The target is an ASCH domain-containing protein from Ovalentaria, possibly represented by a single domain. Its binding site centres on a largely hydrophobic loop and the strand that follows, with the C-terminus nearby. All structures and binding effects described here are predicted by computation, and none is measured.

Target sequence: MVLVIVETQWSRVVASRAGTNGKGAKKNLKMFHTSEKCVLFGCACFADMAVQVPCLSFRQPYAGLVLDGVKTVESRWRPLLAPLENQTLAVHVAQRDWEGSEWRAVLSGLLGMDSAQIEALLESGERFGRGVVAGLVDVGRTWLCPASLQGKDLQCLEQSAVVIGLQEKHLTNLSNPRWLKAPLRAPGGRDLWTIEIPAKLLP

Starting minibinder, 78 residues in three helices: MSLSLREQVIERFRENALRQYAKYEREFRRPGGGRERVLEWIERIERRLRSVSEDELFAVLMEASDEFQELMRELRRQ

Here is the predicted structure of the unmutated complex.
């Protein structure tokens, strides 16, 4: 794929503040202008920038498992993440728990975690609460898990996905998980959507 | 979208810098004054955004904000 970057046209942004005449706001504005920074207008402040990031909602504990680097493979029946190869994905923490216990069997049975380790991991995943975008992860290749895959190779993938039964699912590598500097409150969506993340929250 | 997070920051920075320059340029003595200097400055910041780790991107944007304001003040005086 060839990325074509086209220089954008010059544009104007008109910022206006509605206020009552004669209320001393001009005196305060003049005072801000004598500092080397234009605080009221944000006019040279690139720190107010935001980025657009595709977002996916995960039920707990899977959101936390992704962001703490335990879950490095995402599995789905459809190749939802395939278009996101080499992009960054925002991880949204859903309000609801995952309604199964297979992840616990993987953590204890395949990854060998004891109860204290599992509980610490679950606690870590709740650090920003729920109904928030909590972090970022980089999206790799998506491929189809063969129906014939068995044994050690399957177990390695099941450990990485923290899911049992991957045959015929689309698997996607996840890497470089990182928590935001602070949570971004946001409603969840179905499948993928785009979220705007202030640059100041980037890890 | 095919742009990485870093590439998005870079593209948004360039767009914002050009937009801000257009606003300040109206107050210059000559229309278009300092355009070459601003473009060279933009390219320098873009190179820095490409070279730092992701966790330093915000700090670079903070530094660029201060530098841009100083450059605009200098150009307005010319």
């Amino acid at each position: 794929m060839v990325l074509v970057i086209v220089e954008t046209q010059w544009s104007r942004v008109v910022a206006s503040r509605a206020g009552t005449n004669g209320k001393g706001a001009k005196k305060n504005l003049k005072m801000f202008h004598t500092s080397e920074k234009c605080v009221l207008f944000g006019c040279a402040c690139f720190a107010d920038m935001a980025v657009q990031v595709p977002c996916l909602s995960f039920r707990q504990p899977y959101a936390g498992l992704v962001l703490d680097g335990v879950k490095t493979v995402e599995s789905r029946w459809r190749p939802l993440l395939a278009p996101l190869e080499n992009q960054t994905l925002a991880v949204h923490v859903a309000q609801r728990d995952w309604e199964g216990s297979e992840w616990r069997a993987v953590l204890s049975g395949l990854l060998g975690m004891d109860s204290a380790q599992i509980e610490a991991l679950l606690e870590s995943g709740e650090r920003f609460g729920r109904g928030v975008v909590a972090g970022l992860v980089d999206v790799g290749r998506t491929w189809l898990c063969p129906a014939s895959l068995q044994g050690k190779d399957l177990q390695c993938l099941e450990q990485s996905a923290v899911v049992i039964g991957l045959q015929e699912k689309h698997l996607t590598n996840l890497s470089n998980p990182r928590w935001l500097k602070a949570p971004l409150r946001a409603p969840g969506g179905r499948d993928l959507w785009t979220i705007e993340i202030p640059a100041k929250l980037l890890p | 979208m095919s742009l990485s997070l870093r590439e998005q920051v870079i593209e948004r920075f360039r767009e914002n810098a050009l937009r801000q320059y257009a606003k300040y340029e109206r107050e210059f003595r000559r229309p278009g004054g300092g355009r070459e200097r601003v473009l060279e400055w933009i390219e320098r910041i873009e190179r820095r955004l490409r070279s730092v780790s992701e966790d330093e991107l915000f700090a670079v944007l903070m530094e660029a904000s201060d530098e841009f304001q100083e450059l605009m003040r200098e150009l307005r005086r010319q």

Initially, binder residues F13, N16, A17, W41, L61, A64 and F68 surround target F46. Binder L5 lies against target V51 and L202, and binder F58 against target A47, A199 and K200. Each round modifies the parent, meaning the best design so far.

In round 1, the M62V/Q69V variant is compared with the parent, and its predicted binding is judged equivalent. On helix 3, the shorter V62 largely withdraws from target A47, while V69 gains hydrophobic contact with target F41 and C43. Loss and gain may cancel, and the parent is retained.

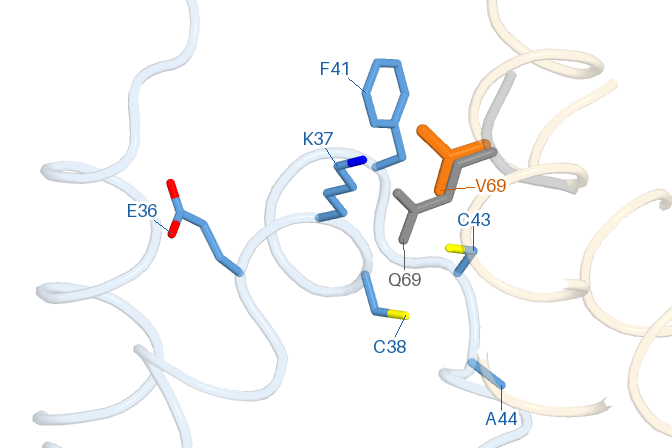
Q69V near target F41 and C43, with the old side chain gray, the new one orange and target residues blue. Throughout, dashed lines are the polar contacts of just the one model drawn; some don't hold up in repeat predictions, and the text doesn't count them.

In round 2, predicted affinity after Y24Q and F58Y is unchanged. Binder position 24 has no stable contact before or after. Y58 preserves the ring's contacts and adds a hydrogen bond to the backbone of target A47, but the pair brings no net benefit and is not kept.

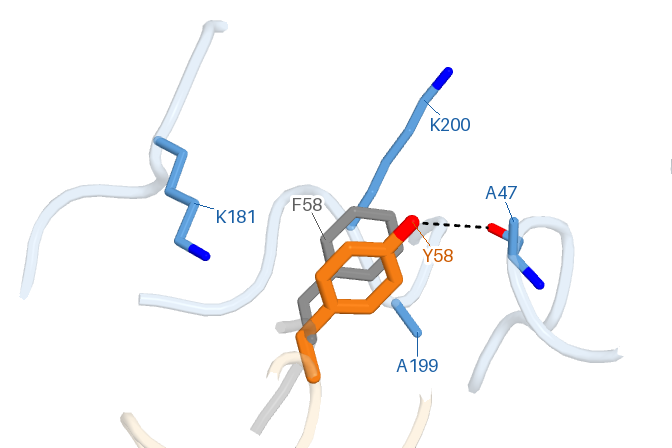
F58Y beside target A47, K181, A199 and K200.

Round 3 examines E15H with A64L, and modelled binding is greatly diminished. The variant cannot be placed reliably on the target. In the parent, E15 has no lasting partner, whereas A64 adjoins target F46, so leucine may crowd the space that ring occupies.

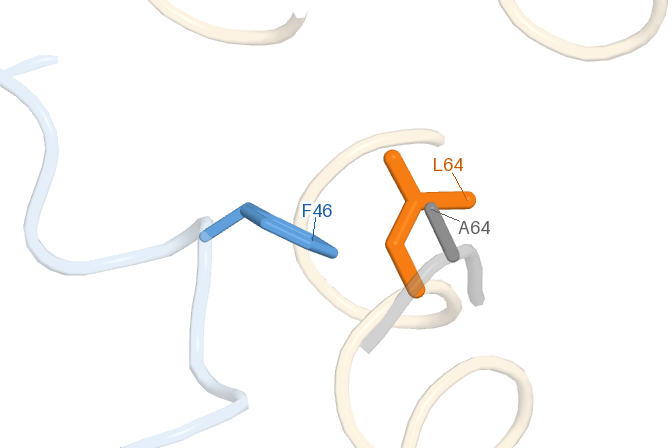
A64L beside target F46, with the variant overlaid on the parent's pose.

Round 4 tries L5I with F58Y, and predicted binding rises. Near the start of helix 1, I5 retains target V51 and L202 and also reaches V53 and T88, while Y58 covers the same patch as the phenylalanine. The binder shifts, bringing its V9 and R12 against target M49. The β-branched isoleucine may fit the strand surface better, although neither substitution is tested alone. Both are carried forward.

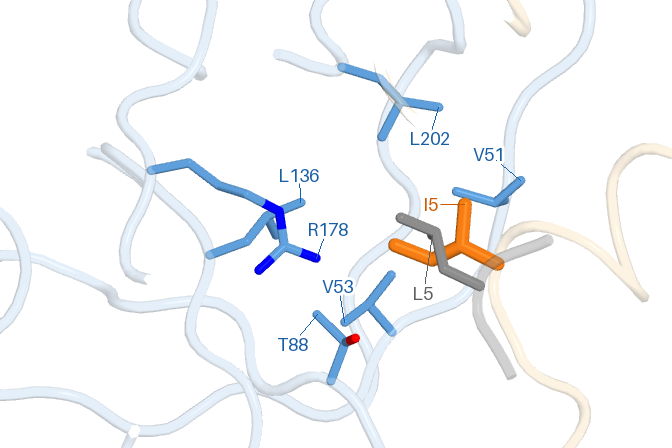
L5I among target V51, V53, T88 and L202.

With N16K and D55G in round 5, binding is expected to increase relative to the parent. K16 keeps the contact with target F46, lies along C45, hydrogen-bonds to its backbone and forms a salt bridge with D48. Binder D55 only grazed target P203, whereas the G55 backbone hydrogen-bonds to target K181 and P203. Removing the acidic side chain may allow a closer approach to the target's C-terminus. In the shifted pose, binder R14 bonds to target Q9, and binder L18 meets target W10 and V13. Both substitutions enter the parent.

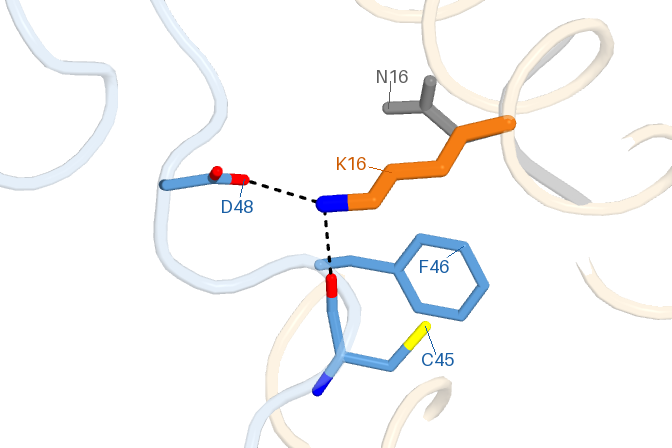
N16K with target C45, F46 and D48, the old binder overlaid on the new pose.

In round 6, Y24L and R76E leave the modelled interaction strength undisturbed. Binder position 24 exchanges target L29 and F41 for W10, perhaps trading one hydrophobic patch for another, and position 76 remains unengaged. Binder R14 and L18 lose their contacts, suggesting that these are dispensable. The parent stands.

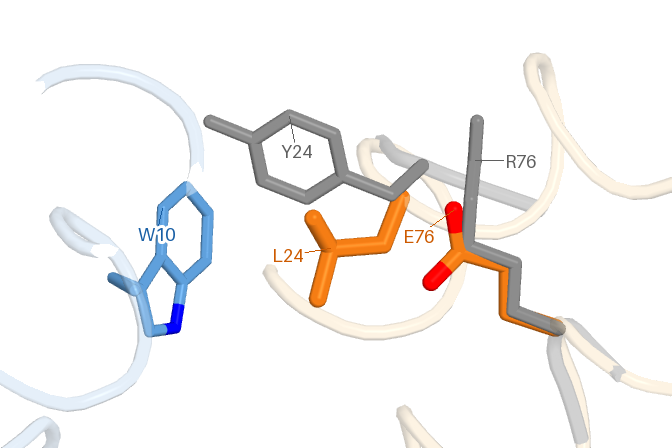
Y24L and R76E with target W10, the old binder overlaid on the new pose.

In round 7, the Y21W/G55W variant is predicted to bind far worse than the parent. Binder position 21 loses target W10, and W55 keeps the backbone bond to target P203 but not to K181. The pose moves, breaking the salt bridge from binder K16 to target D48. Either bulky indole could be responsible.

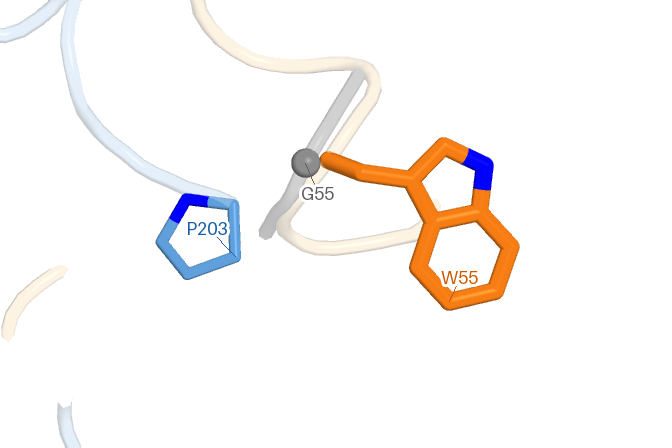
G55W beside target P203, the old binder overlaid on the new pose.

In round 8, computed affinity after K16L and Y24A is about the same, and neither is kept. L16 gives up the salt bridge and hydrogen bond but rests against target A44 and F46. A24 loses target L29 and F41 and only brushes G42. Nonpolar contact at binder position 16 may compensate for the lost polar bonds.

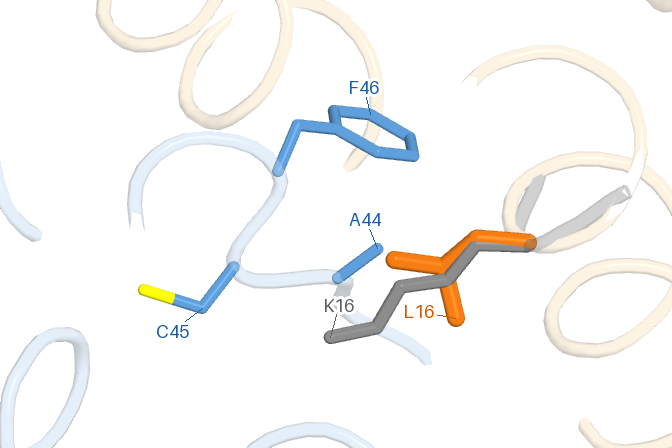
K16L with target A44, C45 and F46, the old binder overlaid on the new pose.

Round 9 examines E27D and R76K, and predicted binding is unaffected. Both conserve charge at positions that make no persistent target contact, which probably explains the tolerance. The parent is retained.

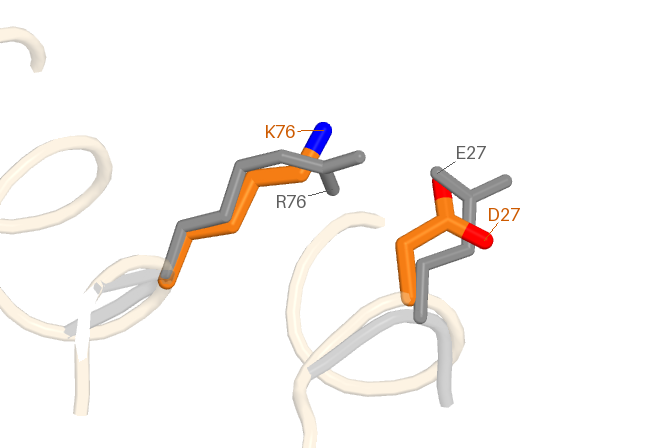
R76K and E27D, the old binder overlaid on the new pose, with no target residue near enough to draw.

Round 10 tries Q8Y with R19Y, and modelled binding drops sharply. Y8 still touches target V51 and Q52 but loses glutamine's hydrogen bond to the Q52 backbone. Position 19 moves from a glancing contact with target V13 onto R17. Bonds from binder R12 and S65 to the backbone of target A50 and C45 also vanish, suggesting that the added aromatic surface cannot replace this polar network.

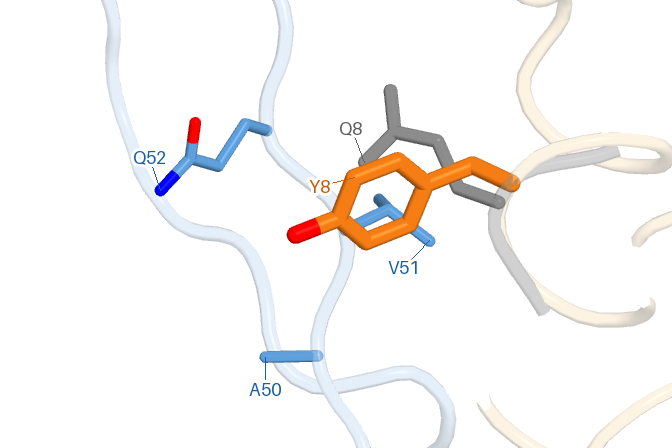
Q8Y against target A50, V51 and Q52.

With K23S and R35M in round 11, binding is expected to stay level, so the parent remains. Binder position 23 is unengaged in both designs. On helix 2, M35 loses the arginine's contacts with target V6 and W10, which implies that they contribute little.

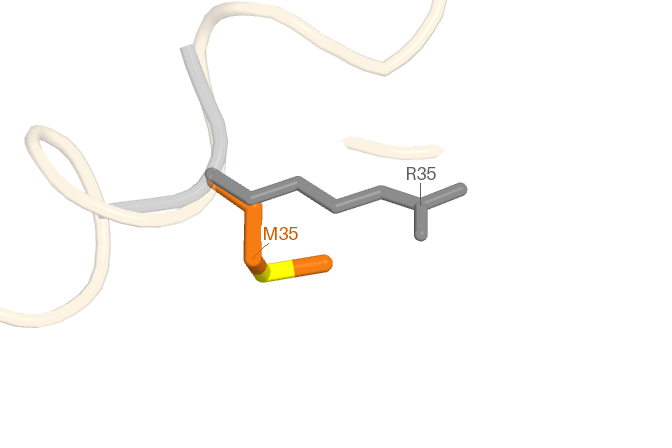
R35M, the old binder overlaid on the new pose, with no target residue close enough to show.

In round 12, Y24A and R76A leave the predicted interaction about as strong, and are set aside. Removing the tyrosine ring gives up target L29 and F41, while the previously unengaged position 76 just skims target F32. The ring appears unnecessary.

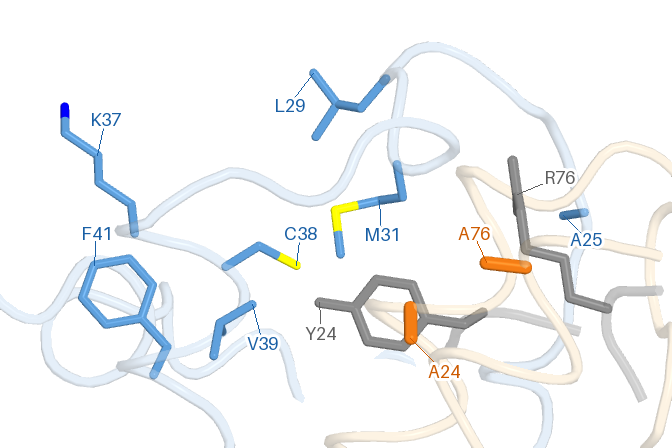
Y24A and R76A, with target residues including L29, M31 and F41.

In round 13, the I5F/L39N variant's computed binding is judged far worse than the parent's. F5 keeps the isoleucine's partners and adds target L136, while N39 on helix 2 loses target V6. The binder shifts, and its R12 leaves target M49. The larger ring may displace helix 1, or the polar asparagine may disturb hydrophobic packing; the two effects are not separated.

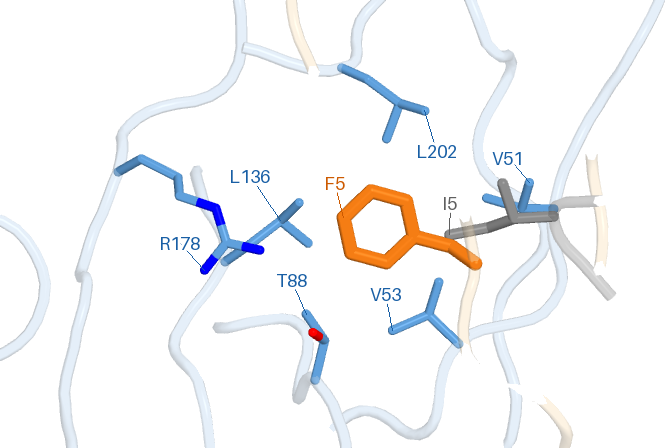
I5F among target V51, V53, T88, L136 and L202.

In round 14, predicted affinity after S2P and I5N is unchanged, as is the parent. P2 replaces a hydrogen bond to target Q87 with simple contact, and N5 retains only target V51. The contacts do not explain this tolerance, which cautions against crediting isoleucine alone for round 4.

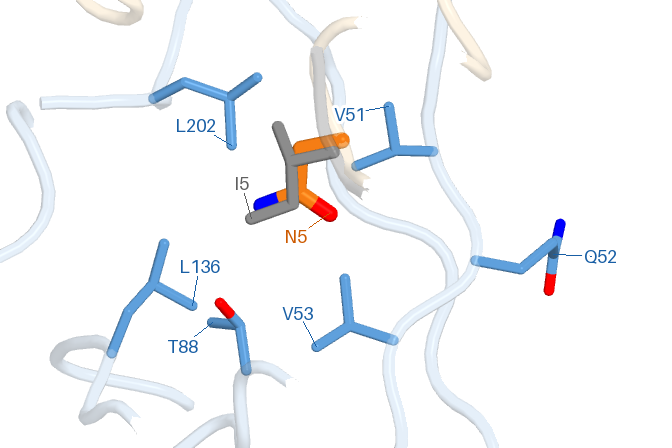
I5N near target V51, V53, T88 and L202.

Round 15 examines E54L and S65Q, both on helix 3, and modelled binding is diminished. L54 forfeits the salt bridge to target R178. Q65 still bonds to the backbone of target F46 but loses the C45 bond and the A44 contact. Glutamine may be too long to sit against this loop as serine does.

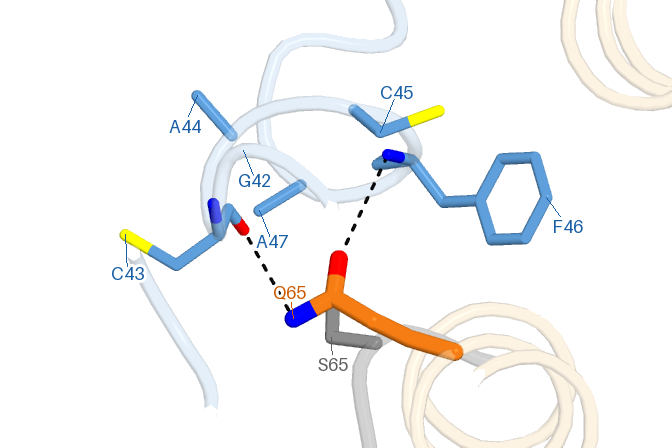
S65Q along the target loop from G42 to A47.

Round 16 tries A17S with A22G, and predicted binding holds steady. On helix 1, S17 loosens its contact with target F46, and G22 no longer reaches target W10. These methyl contacts seem minor, and neither substitution is adopted.

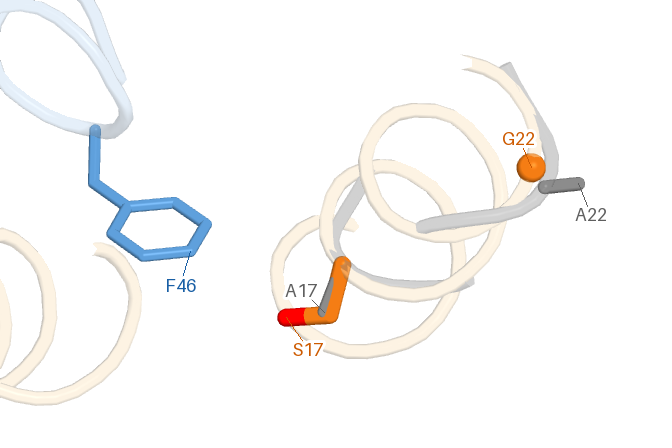
A22G and A17S with target F46, the old binder overlaid on the new pose.

With Y24A and E54I in round 17, binding is expected to match that of the parent, which is kept. A24 retains target F41 but not L29, and I54 trades the salt bridge with target R178 for hydrophobic contact with L202. The bridge thus seems replaceable, pointing tentatively to S65Q as the liability in round 15.

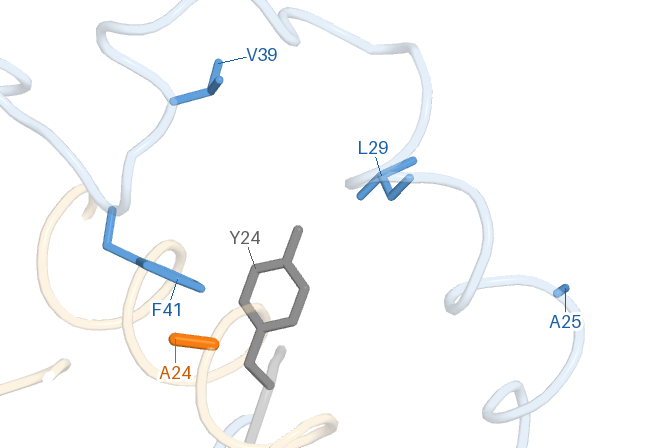
Y24A near target A25, L29, V39 and F41.

The best design is that of round 5, which carries L5I, N16K, D55G and F58Y. It is predicted to bind far better than the start, with a confidently modelled interface.

Final sequence: MSLSIREQVIERFREKALRQYAKYEREFRRPGGGRERVLEWIERIERRLRSVSEGELYAVLMEASDEFQELMRELRRQ

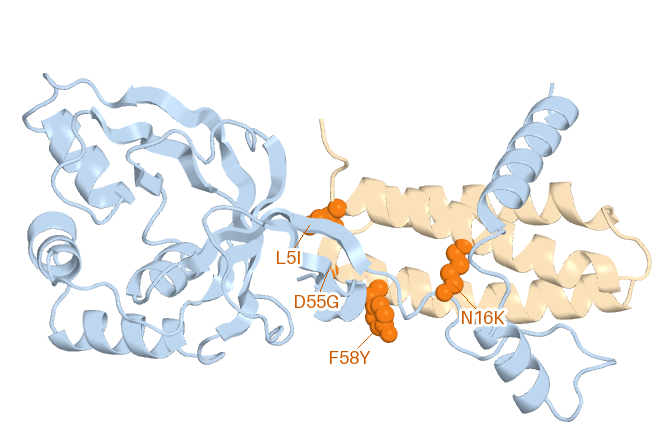
The final complex, with the target pale blue, the binder pale orange and side chains that differ from the start as orange spheres.

The predictions favor a binder that encloses target F46 with hydrophobic F13, W41, L61 and F68 and a small residue at 64, while binder Q8, R12 and S65 hydrogen-bond to the target's loop and strand backbone. They favor isoleucine at binder position 5 paired with tyrosine at 58, and lysine at 16 paired with glycine at 55, although variants with asparagine at 5 or leucine at 16 hold level. Binder positions 23, 24, 27, 35 and 76 tolerate the changes tried. The main things to avoid, each inferred from paired substitutions, are aromatic bulk at binder positions 5, 8 and 55 and longer side chains at 64 and 65.